The target is YALI0E00572p from Yarrowia.

Target sequence: MLRIRPVLRQTTLLRHMSSSNTPITDAINSRVKQEFTPVFFKVNNDSHKHAHHAAMRGSDNTIESHFRLTIVSDKFEGKSAPIRHRMVYKLFEEEMAQPNGLHALSLTTKTPKEWEALEKK

Starting nanobody, numbered sequentially along the chain: QVQLVESGGGLVQPGGSLRLSCAASGFTFSSYEMNWYRQVPGQGLEWVTSIDEGGSTQYADSVKGRFTVSRDNPKSTVSLQMNSLKPEDTGVYYCMAIIENGYIEFHWGQGTQVTVSS

Computed backbone of the complex, before any changes:
């Protein structure tokens, strides 16, 4: 109960808050699932791989700036890789424009048929 | 280091013209798509136009026939000619590059103000 929203919006516990510590990851999960209804979907936050450069500049290295996504969806049928990538990153135009927002995406975009062929190897 | 620097904004009367310029450095300019976006007061960010590496252009319906994007690859510059300006064209105009370097990276300039007012 208390830890969720309210409720959460209630306030306290999580604190600090908007309660999510990973708001961009949450948006990625929500919007990709809604738009592509993927049969497989994986999100990796790669921002830590770039944290060394940010730390050398005195920046906070816990930001959500670099993500690697694997998305397997029928919605990619008949579409070239550049088109598939545009279908994904257009979901995040506002996040891409923010200074502390999404800076880079690495995308693996496959149909279920393509994905099955990779797994049989 | 990728840098994009916009210039050419200013105050202009309705019906007037301005030419924006974006000077690019830190990447192979000729290999990548360049974009113009604008932030209109009280509204969100709006895509205005793009020009790809081969020079093919696209425009938002609201600016077709009035705006022309061009690129000068030897000078690493993209330009936006804005004619027949209207008050609703008022905003901060941003140059944006989509660069593929292991990741798809989104790089923005700091913007230049365009004000169309009588």

All structures and effects on binding described here are computed, and none has been tested experimentally.

## Mutant 1

The binder replacements Y103->L and F106->M, both in CDR3, are expected to hurt binding greatly. In the starting design, binder Y103 hydrogen-bonds to target D46 and lies against H66 and the A104 to S106 strand. Binder F106 touches target Y89, M96, H103 and L105 and pairs its backbone with that of H103. The mutant cannot be placed reliably, perhaps because flexible aliphatic chains substitute poorly for broad rings. The starting design remains the template, the best design so far, on which the next mutant is built.

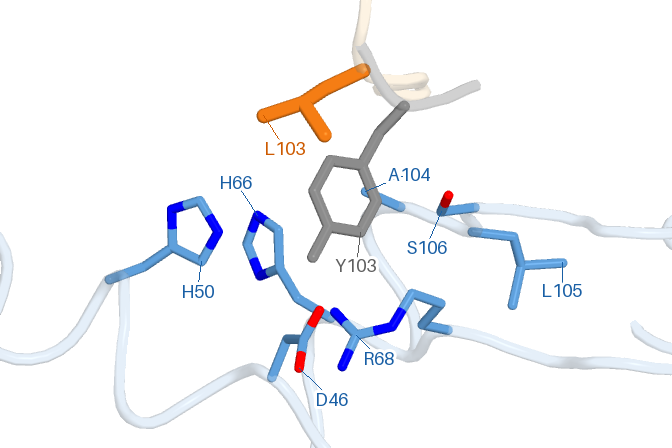
Y103->L is overlaid on the template's pose, with the old side chain gray, the new one orange and target residues, including D46, H66 and L105, blue. Here and below, any dashes link polar atoms that lie close in one sampled model; only those that persist from model to model count as bonds in the text.

## Mutant 2

Combining E105->G with F106->H is also expected to hurt severely. Binder E105 only grazes target H103 and A104, whereas F106 occupies a largely hydrophobic patch. No dependable binding mode emerges. Histidine may be too polar for the patch, and glycine may loosen the loop beside it.

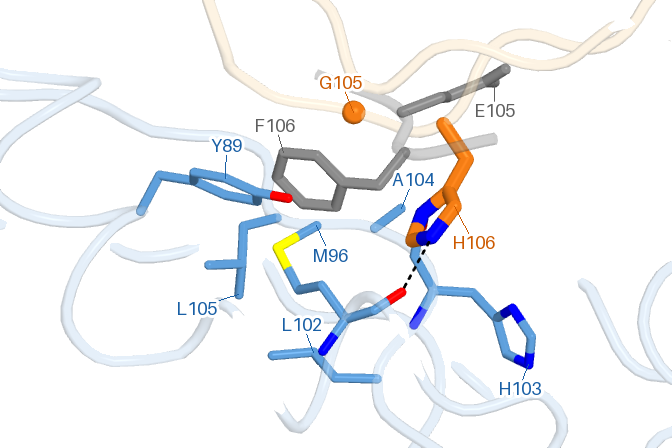
F106->H and E105->G are shown with target Y89, M96 and L102 to L105.

## Mutant 3

Together, E33->I, Y103->D and F106->L are expected to hurt considerably. Binder E33, in CDR1, forms a salt bridge with target R86 that isoleucine cannot make. Aspartate at 103 would bring a negative charge near target D46, and leucine removes the ring at 106. Any of these could account for the mutant's uncertain placement.

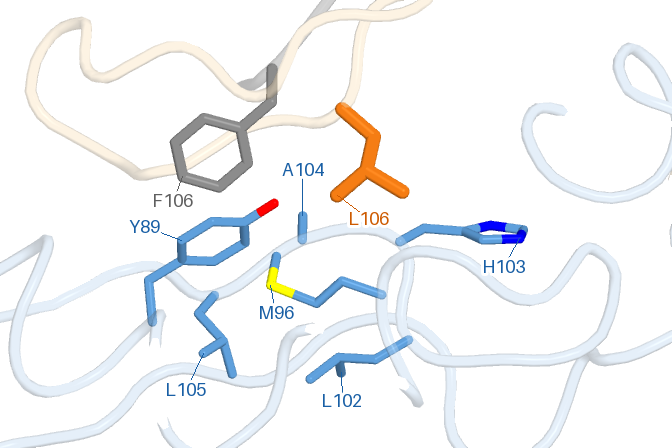
F106->L appears beside target Y89, M96, H103 and L105.

## Mutant 4

The pair S56->R in CDR2 and I98->V in CDR3 is expected to help, and this mutant becomes the template. Position 56 has no consistent target contact before or after, and valine rests on target Y89 as isoleucine did. The binder shifts, however: its Y37 now packs against target E93, its H107 meets target H103, and its F106 gains a further backbone hydrogen bond to that histidine. The smaller valine may permit this adjustment, although its effect cannot be separated from the arginine's.

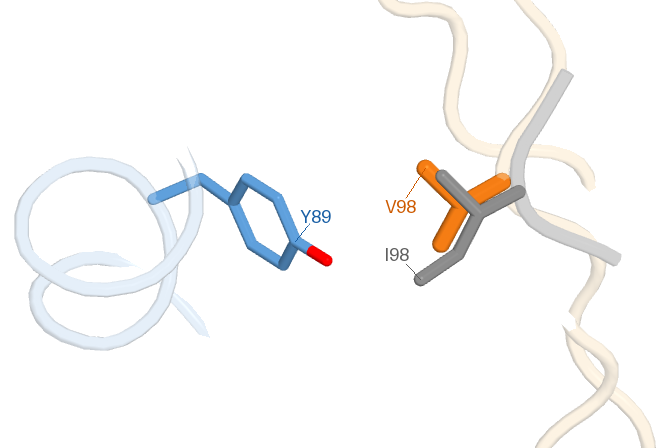
I98->V is shown with target Y89.

## Mutant 5

E100->H with I104->T is expected to hurt markedly. Binder E100 only brushes target H85, but I104 lies against target H85, Y89 and L107 and shares a backbone hydrogen bond with L105. The mutant has no well-defined position. A hydroxyl group may be unwelcome on this mostly nonpolar surface, though the histidine could also contribute.

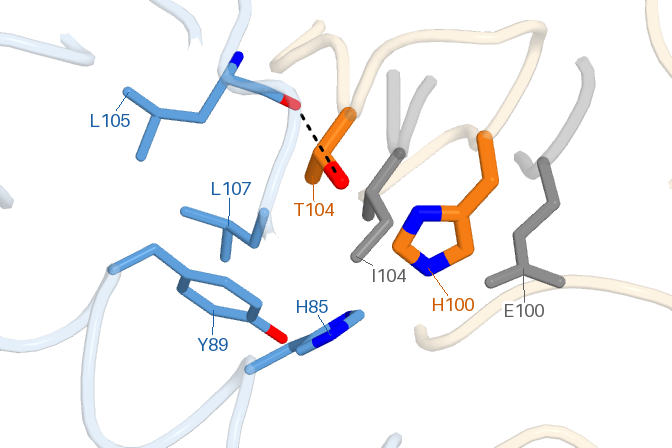
I104->T and E100->H are drawn with target H85, Y89, L105 and L107.

## Mutant 6

The set V98->I, Y103->G and I104->L is expected to hurt greatly. Glycine removes the tyrosine side chain that hydrogen-bonds to target D46 and, in this template, contacts target H50 and H66. That is the most drastic chemical change and a plausible reason why no reliable complex is predicted, but the two conservative replacements may share the responsibility.

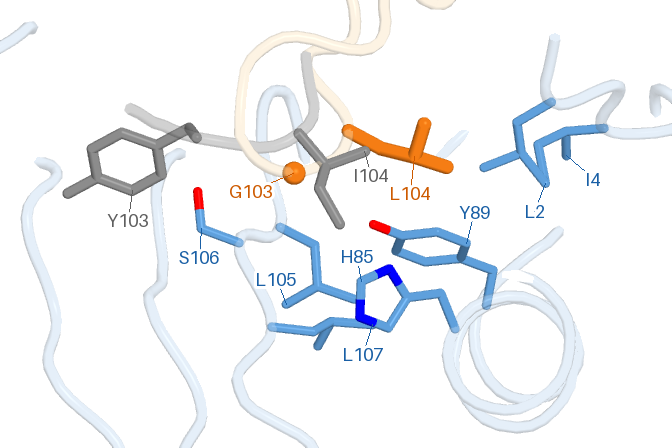
I104->L and Y103->G appear with target residues including H85, Y89 and L105 to L107.

## Mutant 7

Introducing V98->P and F106->S is expected to hurt severely. Both original residues contact target Y89, and binder F106 also reaches target M96 and L102 to L105. Serine could cover little of this surface, while proline may distort the base of CDR3. The mutant's own contacts remain unresolved.

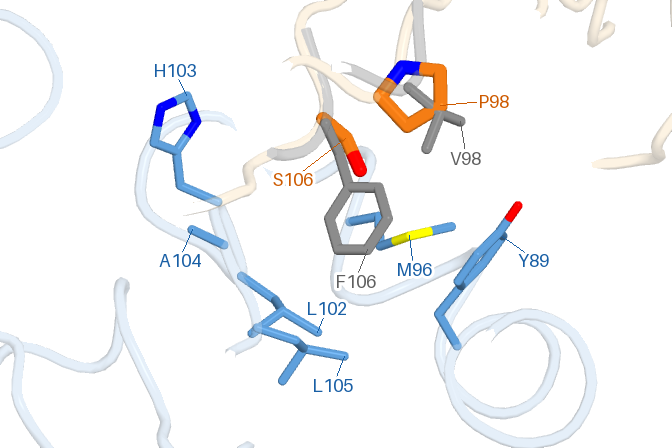
F106->S and V98->P are overlaid on the template's pose near target Y89, M96 and L102 to L105.

## Mutant 8

Y103->A and F106->L together are expected to hurt substantially. Both rings that lie along the target strand around L105 are removed, as is the hydroxyl available to target D46. The binder finds no clear orientation, which suggests that nonpolar character alone is insufficient at this pair of positions.

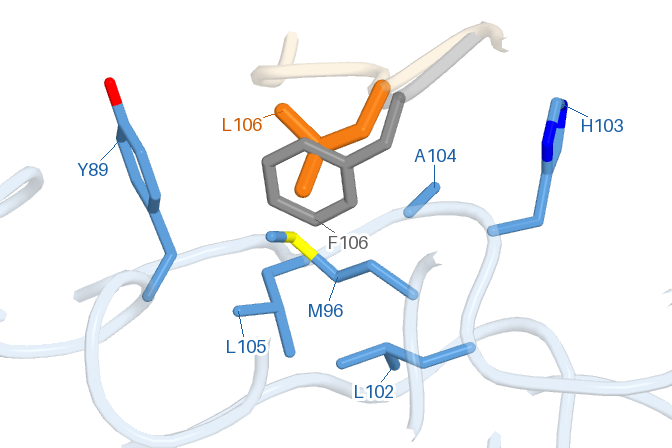
F106->L is superimposed on the template's pose beside target Y89, M96, L102 and L105.

## Mutant 9

The replacements E33->M and I104->A are expected to hurt, though less drastically than the preceding pair. Methionine cannot keep the salt bridge to target R86, and alanine lacks the reach of isoleucine toward target H85, Y89 and L107. The modelled complex is too uncertain to show which loss matters.

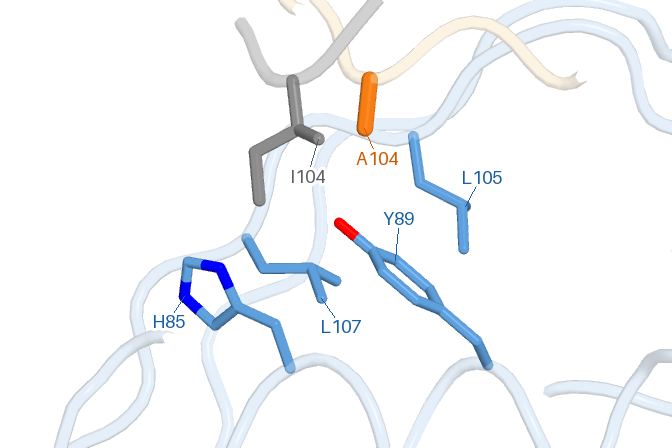
I104->A is shown with target H85, Y89, L105 and L107.

## Mutant 10

I104->V combined with F106->Y is expected to hurt greatly. Valine shortens the side chain facing target H85 and Y89, and tyrosine adds a hydroxyl to the ring near target M96 and L102. Small as these changes are, the binder can no longer be positioned with confidence. One possible reading is that the phenylalanine site has little room for a polar addition.

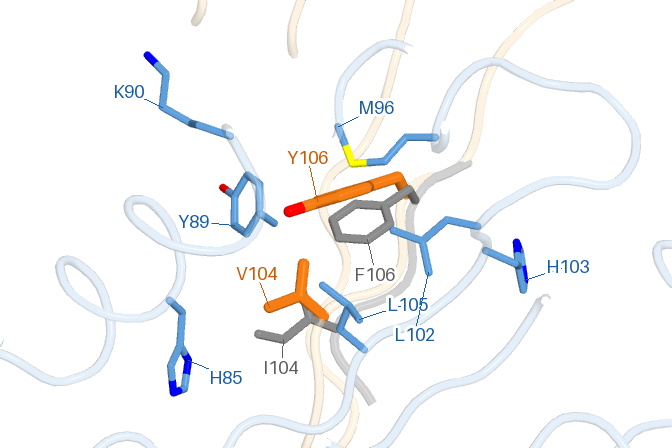
F106->Y and I104->V are overlaid on the template's pose with target residues including H85, Y89, K90 and M96.

## Mutant 11

Pairing V98->I with F106->H is expected to hurt considerably, and it yields no trustworthy arrangement of the two chains. Isoleucine at 98 is compatible with packing on target Y89 in the starting design. Suspicion therefore falls mainly on the histidine, which, as in mutant 2, offers a polar ring to a hydrophobic site.

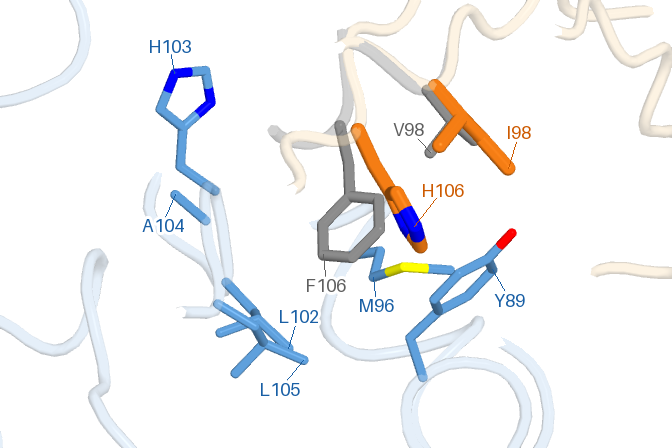
F106->H and V98->I are laid onto the template's pose near target Y89, M96 and L105.

## Mutant 12

The combination of E100->N, I104->M and E105->L is expected to hurt. Binder N100 loses the marginal contact with target H85, but M104 preserves isoleucine's contacts and adds packing on target L105, while binder L105 rests against target A104. Elsewhere, binder L45 meets target E93, and binder Q58 and the G102 backbone gain hydrogen bonds to target R86 and S106, respectively. These contacts do not explain the poorer prediction.

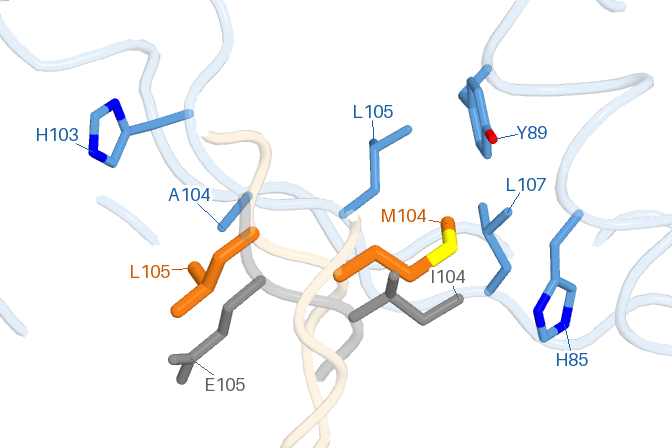
I104->M and E105->L are drawn with target H85, Y89, H103 to L105 and L107.

## Mutant 13

With E100->S, I104->F and E105->L, the changes are expected to hurt severely. Unlike mutant 12, from which it differs only at 100 and 104, this binder has no settled placement. Since position 100 hardly engages the target, the likelier cause is a rigid phenyl ring fitting poorly against target H85, Y89 and L107.

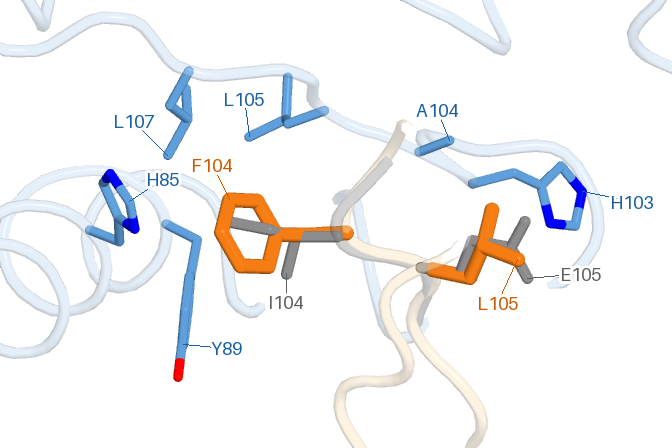
I104->F and E105->L appear beside target H85, Y89, H103 to L105 and L107.

## Mutant 14

E33->F and Y103->D are jointly expected to hurt greatly. The first removes the acidic partner of target R86, and the second turns the hydrogen-bond donor for target D46 into a like charge. Charge complementarity probably suffers at both sites, although there is no reliable model of the complex to confirm it.

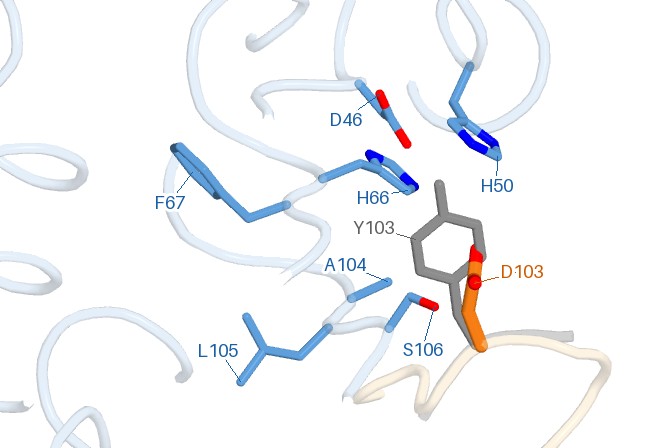
Y103->D is shown with target residues including D46, H50, H66 and F67.

## Mutant 15

Y32->N, V98->L and I104->A together are expected to help, and all three pass into the template. Position 32, in CDR1, makes no persistent contact in either form, and binder L98 touches target Y89 only lightly. Binder A104 gives up the packing on target H85, Y89 and L107 but keeps the backbone hydrogen bond to L105.

The binder also moves. Its W47 now lies against target R86 and its Y103 gains packing on target D46 and R68, while its Y37 loses a hydrogen bond to target E93. Redistributing bulk between 98 and 104 may allow a better overall fit. Alanine at 104 also occurs in the unfavorable mutant 9, so it appears acceptable in a suitable context without being demonstrably beneficial alone.

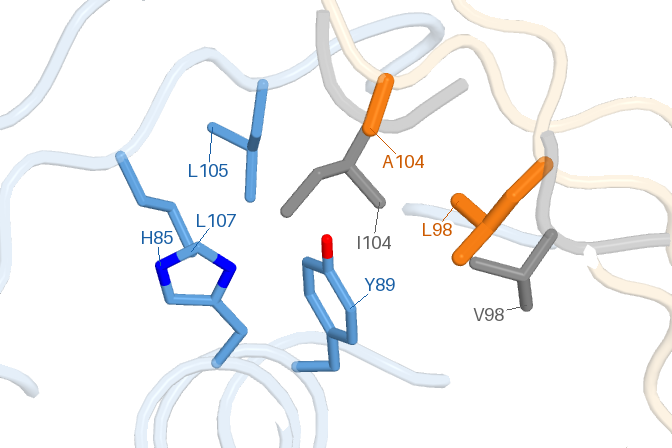
I104->A and V98->L are drawn with target H85, Y89, L105 and L107.

## Mutant 16

Making Y103->N and F106->L is expected to hurt markedly. In the template, binder Y103 spans target D46, H50, H66, R68 and A104 to S106. Asparagine can form hydrogen bonds but is unlikely to cover that area, and leucine lacks the flat face that F106 presents near target Y89. The resulting orientation is indeterminate.

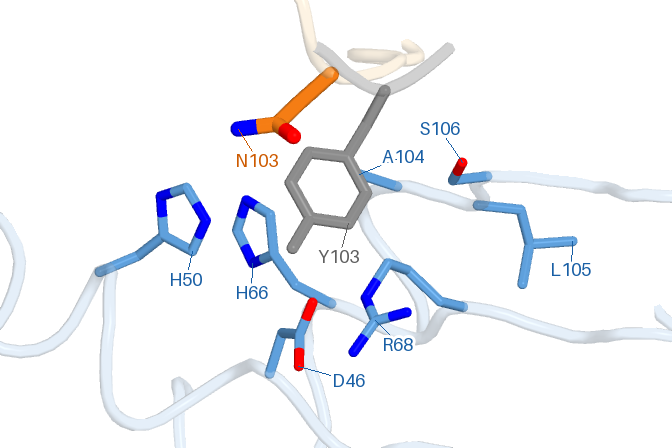
Y103->N is overlaid on the template's pose among target D46, H50, H66, R68 and A104 to S106.

## Mutant 17

L98->M with F106->I is expected to hurt substantially, leaving no credible binding mode. Binder L98 only skims target Y89, whereas F106 contacts Y89, M96 and L102 to L105 on the target. Loss of the ring is thus the more probable cause, with branched isoleucine matching its hydrophobicity but not its shape.

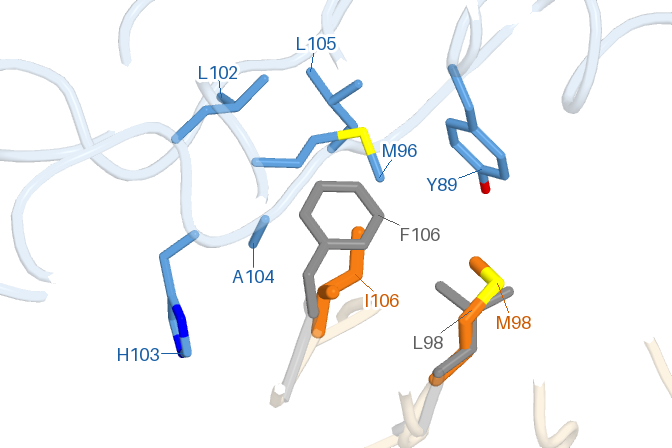
F106->I and L98->M are superimposed on the template's pose with target Y89, M96 and L102 to L105.

## Mutant 18

Q58->M in CDR2 and I99->V in CDR3 are together expected to help, and both are carried forward. Glutamine at 58 makes only glancing contact with target P82, I83 and R86, whereas methionine packs against I83 and R86. Its flexible nonpolar chain plausibly suits the isoleucine and the aliphatic part of the arginine. Position 99 has no stable target contact with either residue, but an indirect contribution cannot be excluded.

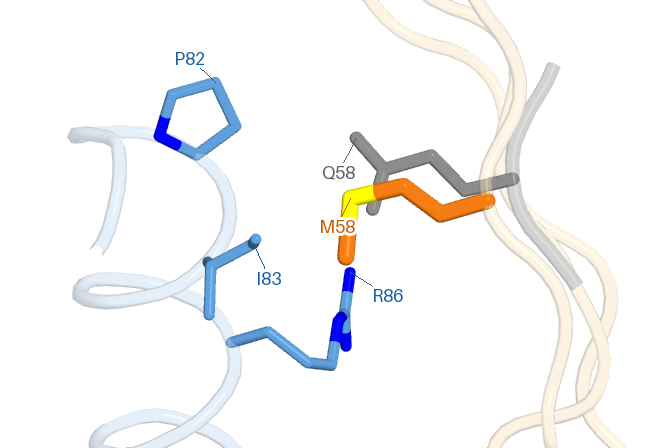
Q58->M is shown with target P82, I83 and R86.

## Mutant 19

The binder replacements Y103->N and A104->V are expected to hurt greatly, so the template is retained. Asparagine again removes the ring that lies against target D46, H50, H66 and R68, and valine adds a branch where the binder backbone pairs with target L105. The mutant cannot be located reliably on the target, and the earlier results point to the missing tyrosine as the likelier reason.

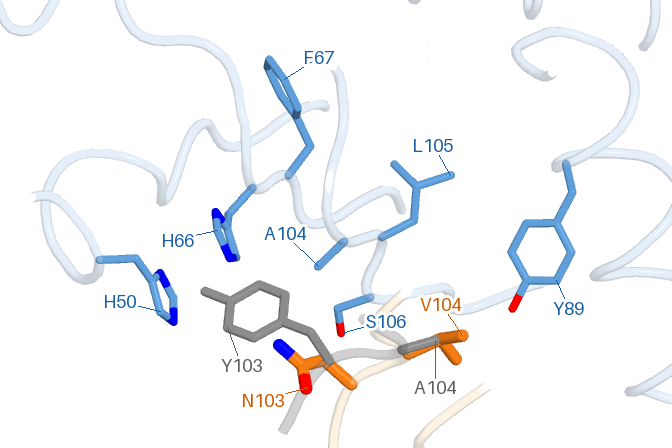
Y103->N and A104->V appear with target residues including H50, H66, Y89 and L105.

## The resulting design and the target's preferences

The best design overall is mutant 18, which differs from the start by Y32->N, S56->R, Q58->M, I98->L, I99->V and I104->A. Collectively these replacements are expected to help greatly, although confidence in the modelled interface is only moderate.

Final sequence: QVQLVESGGGLVQPGGSLRLSCAASGFTFSSNEMNWYRQVPGQGLEWVTSIDEGGRTMYADSVKGRFTVSRDNPKSTVSLQMNSLKPEDTGVYYCMALVENGYAEFHWGQGTQVTVSS

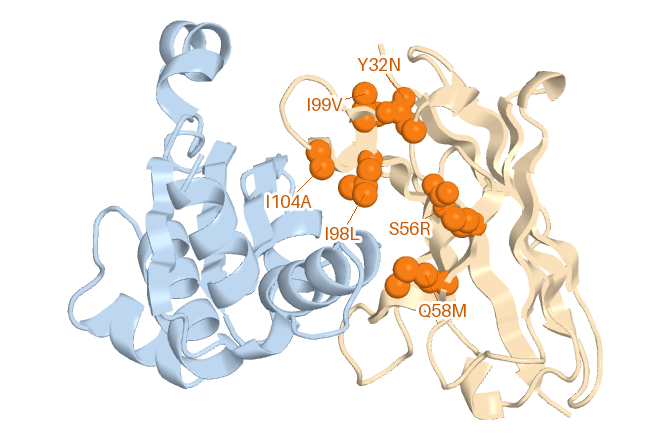
The whole final complex is shown with the target pale blue, the binder pale orange and the side chains that differ from the start as orange spheres.

The predictions favor a CDR3 that pairs its backbone with the target, through hydrogen bonds from binder 104 to target L105 and from binder 106 to target H103. Two aromatic side chains appear to anchor this segment. Tyrosine at binder 103 supplies a hydrogen bond to target D46 and a broad surface for H50, H66 and R68. Phenylalanine at binder 106 covers the hydrophobic patch formed by target Y89, M96, L102 and L105. Every mutant that alters either ring is expected to hurt greatly, although each carries other replacements too. Between the rings, isoleucine or alanine can serve at 104, and the best design pairs alanine with a leucine at 98 that rests on target Y89.

Around target R86, the favored arrangement is a salt bridge from binder E33, hydrogen bonds from N35 and Y37, and packing from W47 and M58, the last also reaching target I83. The framework completes the interface, with binder Y37, L45 and W47 engaging target E93 or E94, and binder W108 lying against target M96 and A97.

On this evidence, the predictions disfavor smaller or acidic residues at binder 103, any of the tested substitutes for phenylalanine at 106, polar or aromatic residues at 104, and loss of the negative charge at 33. They favor keeping these anchors and the backbone pairing intact while adjusting the size of the aliphatic side chains around them.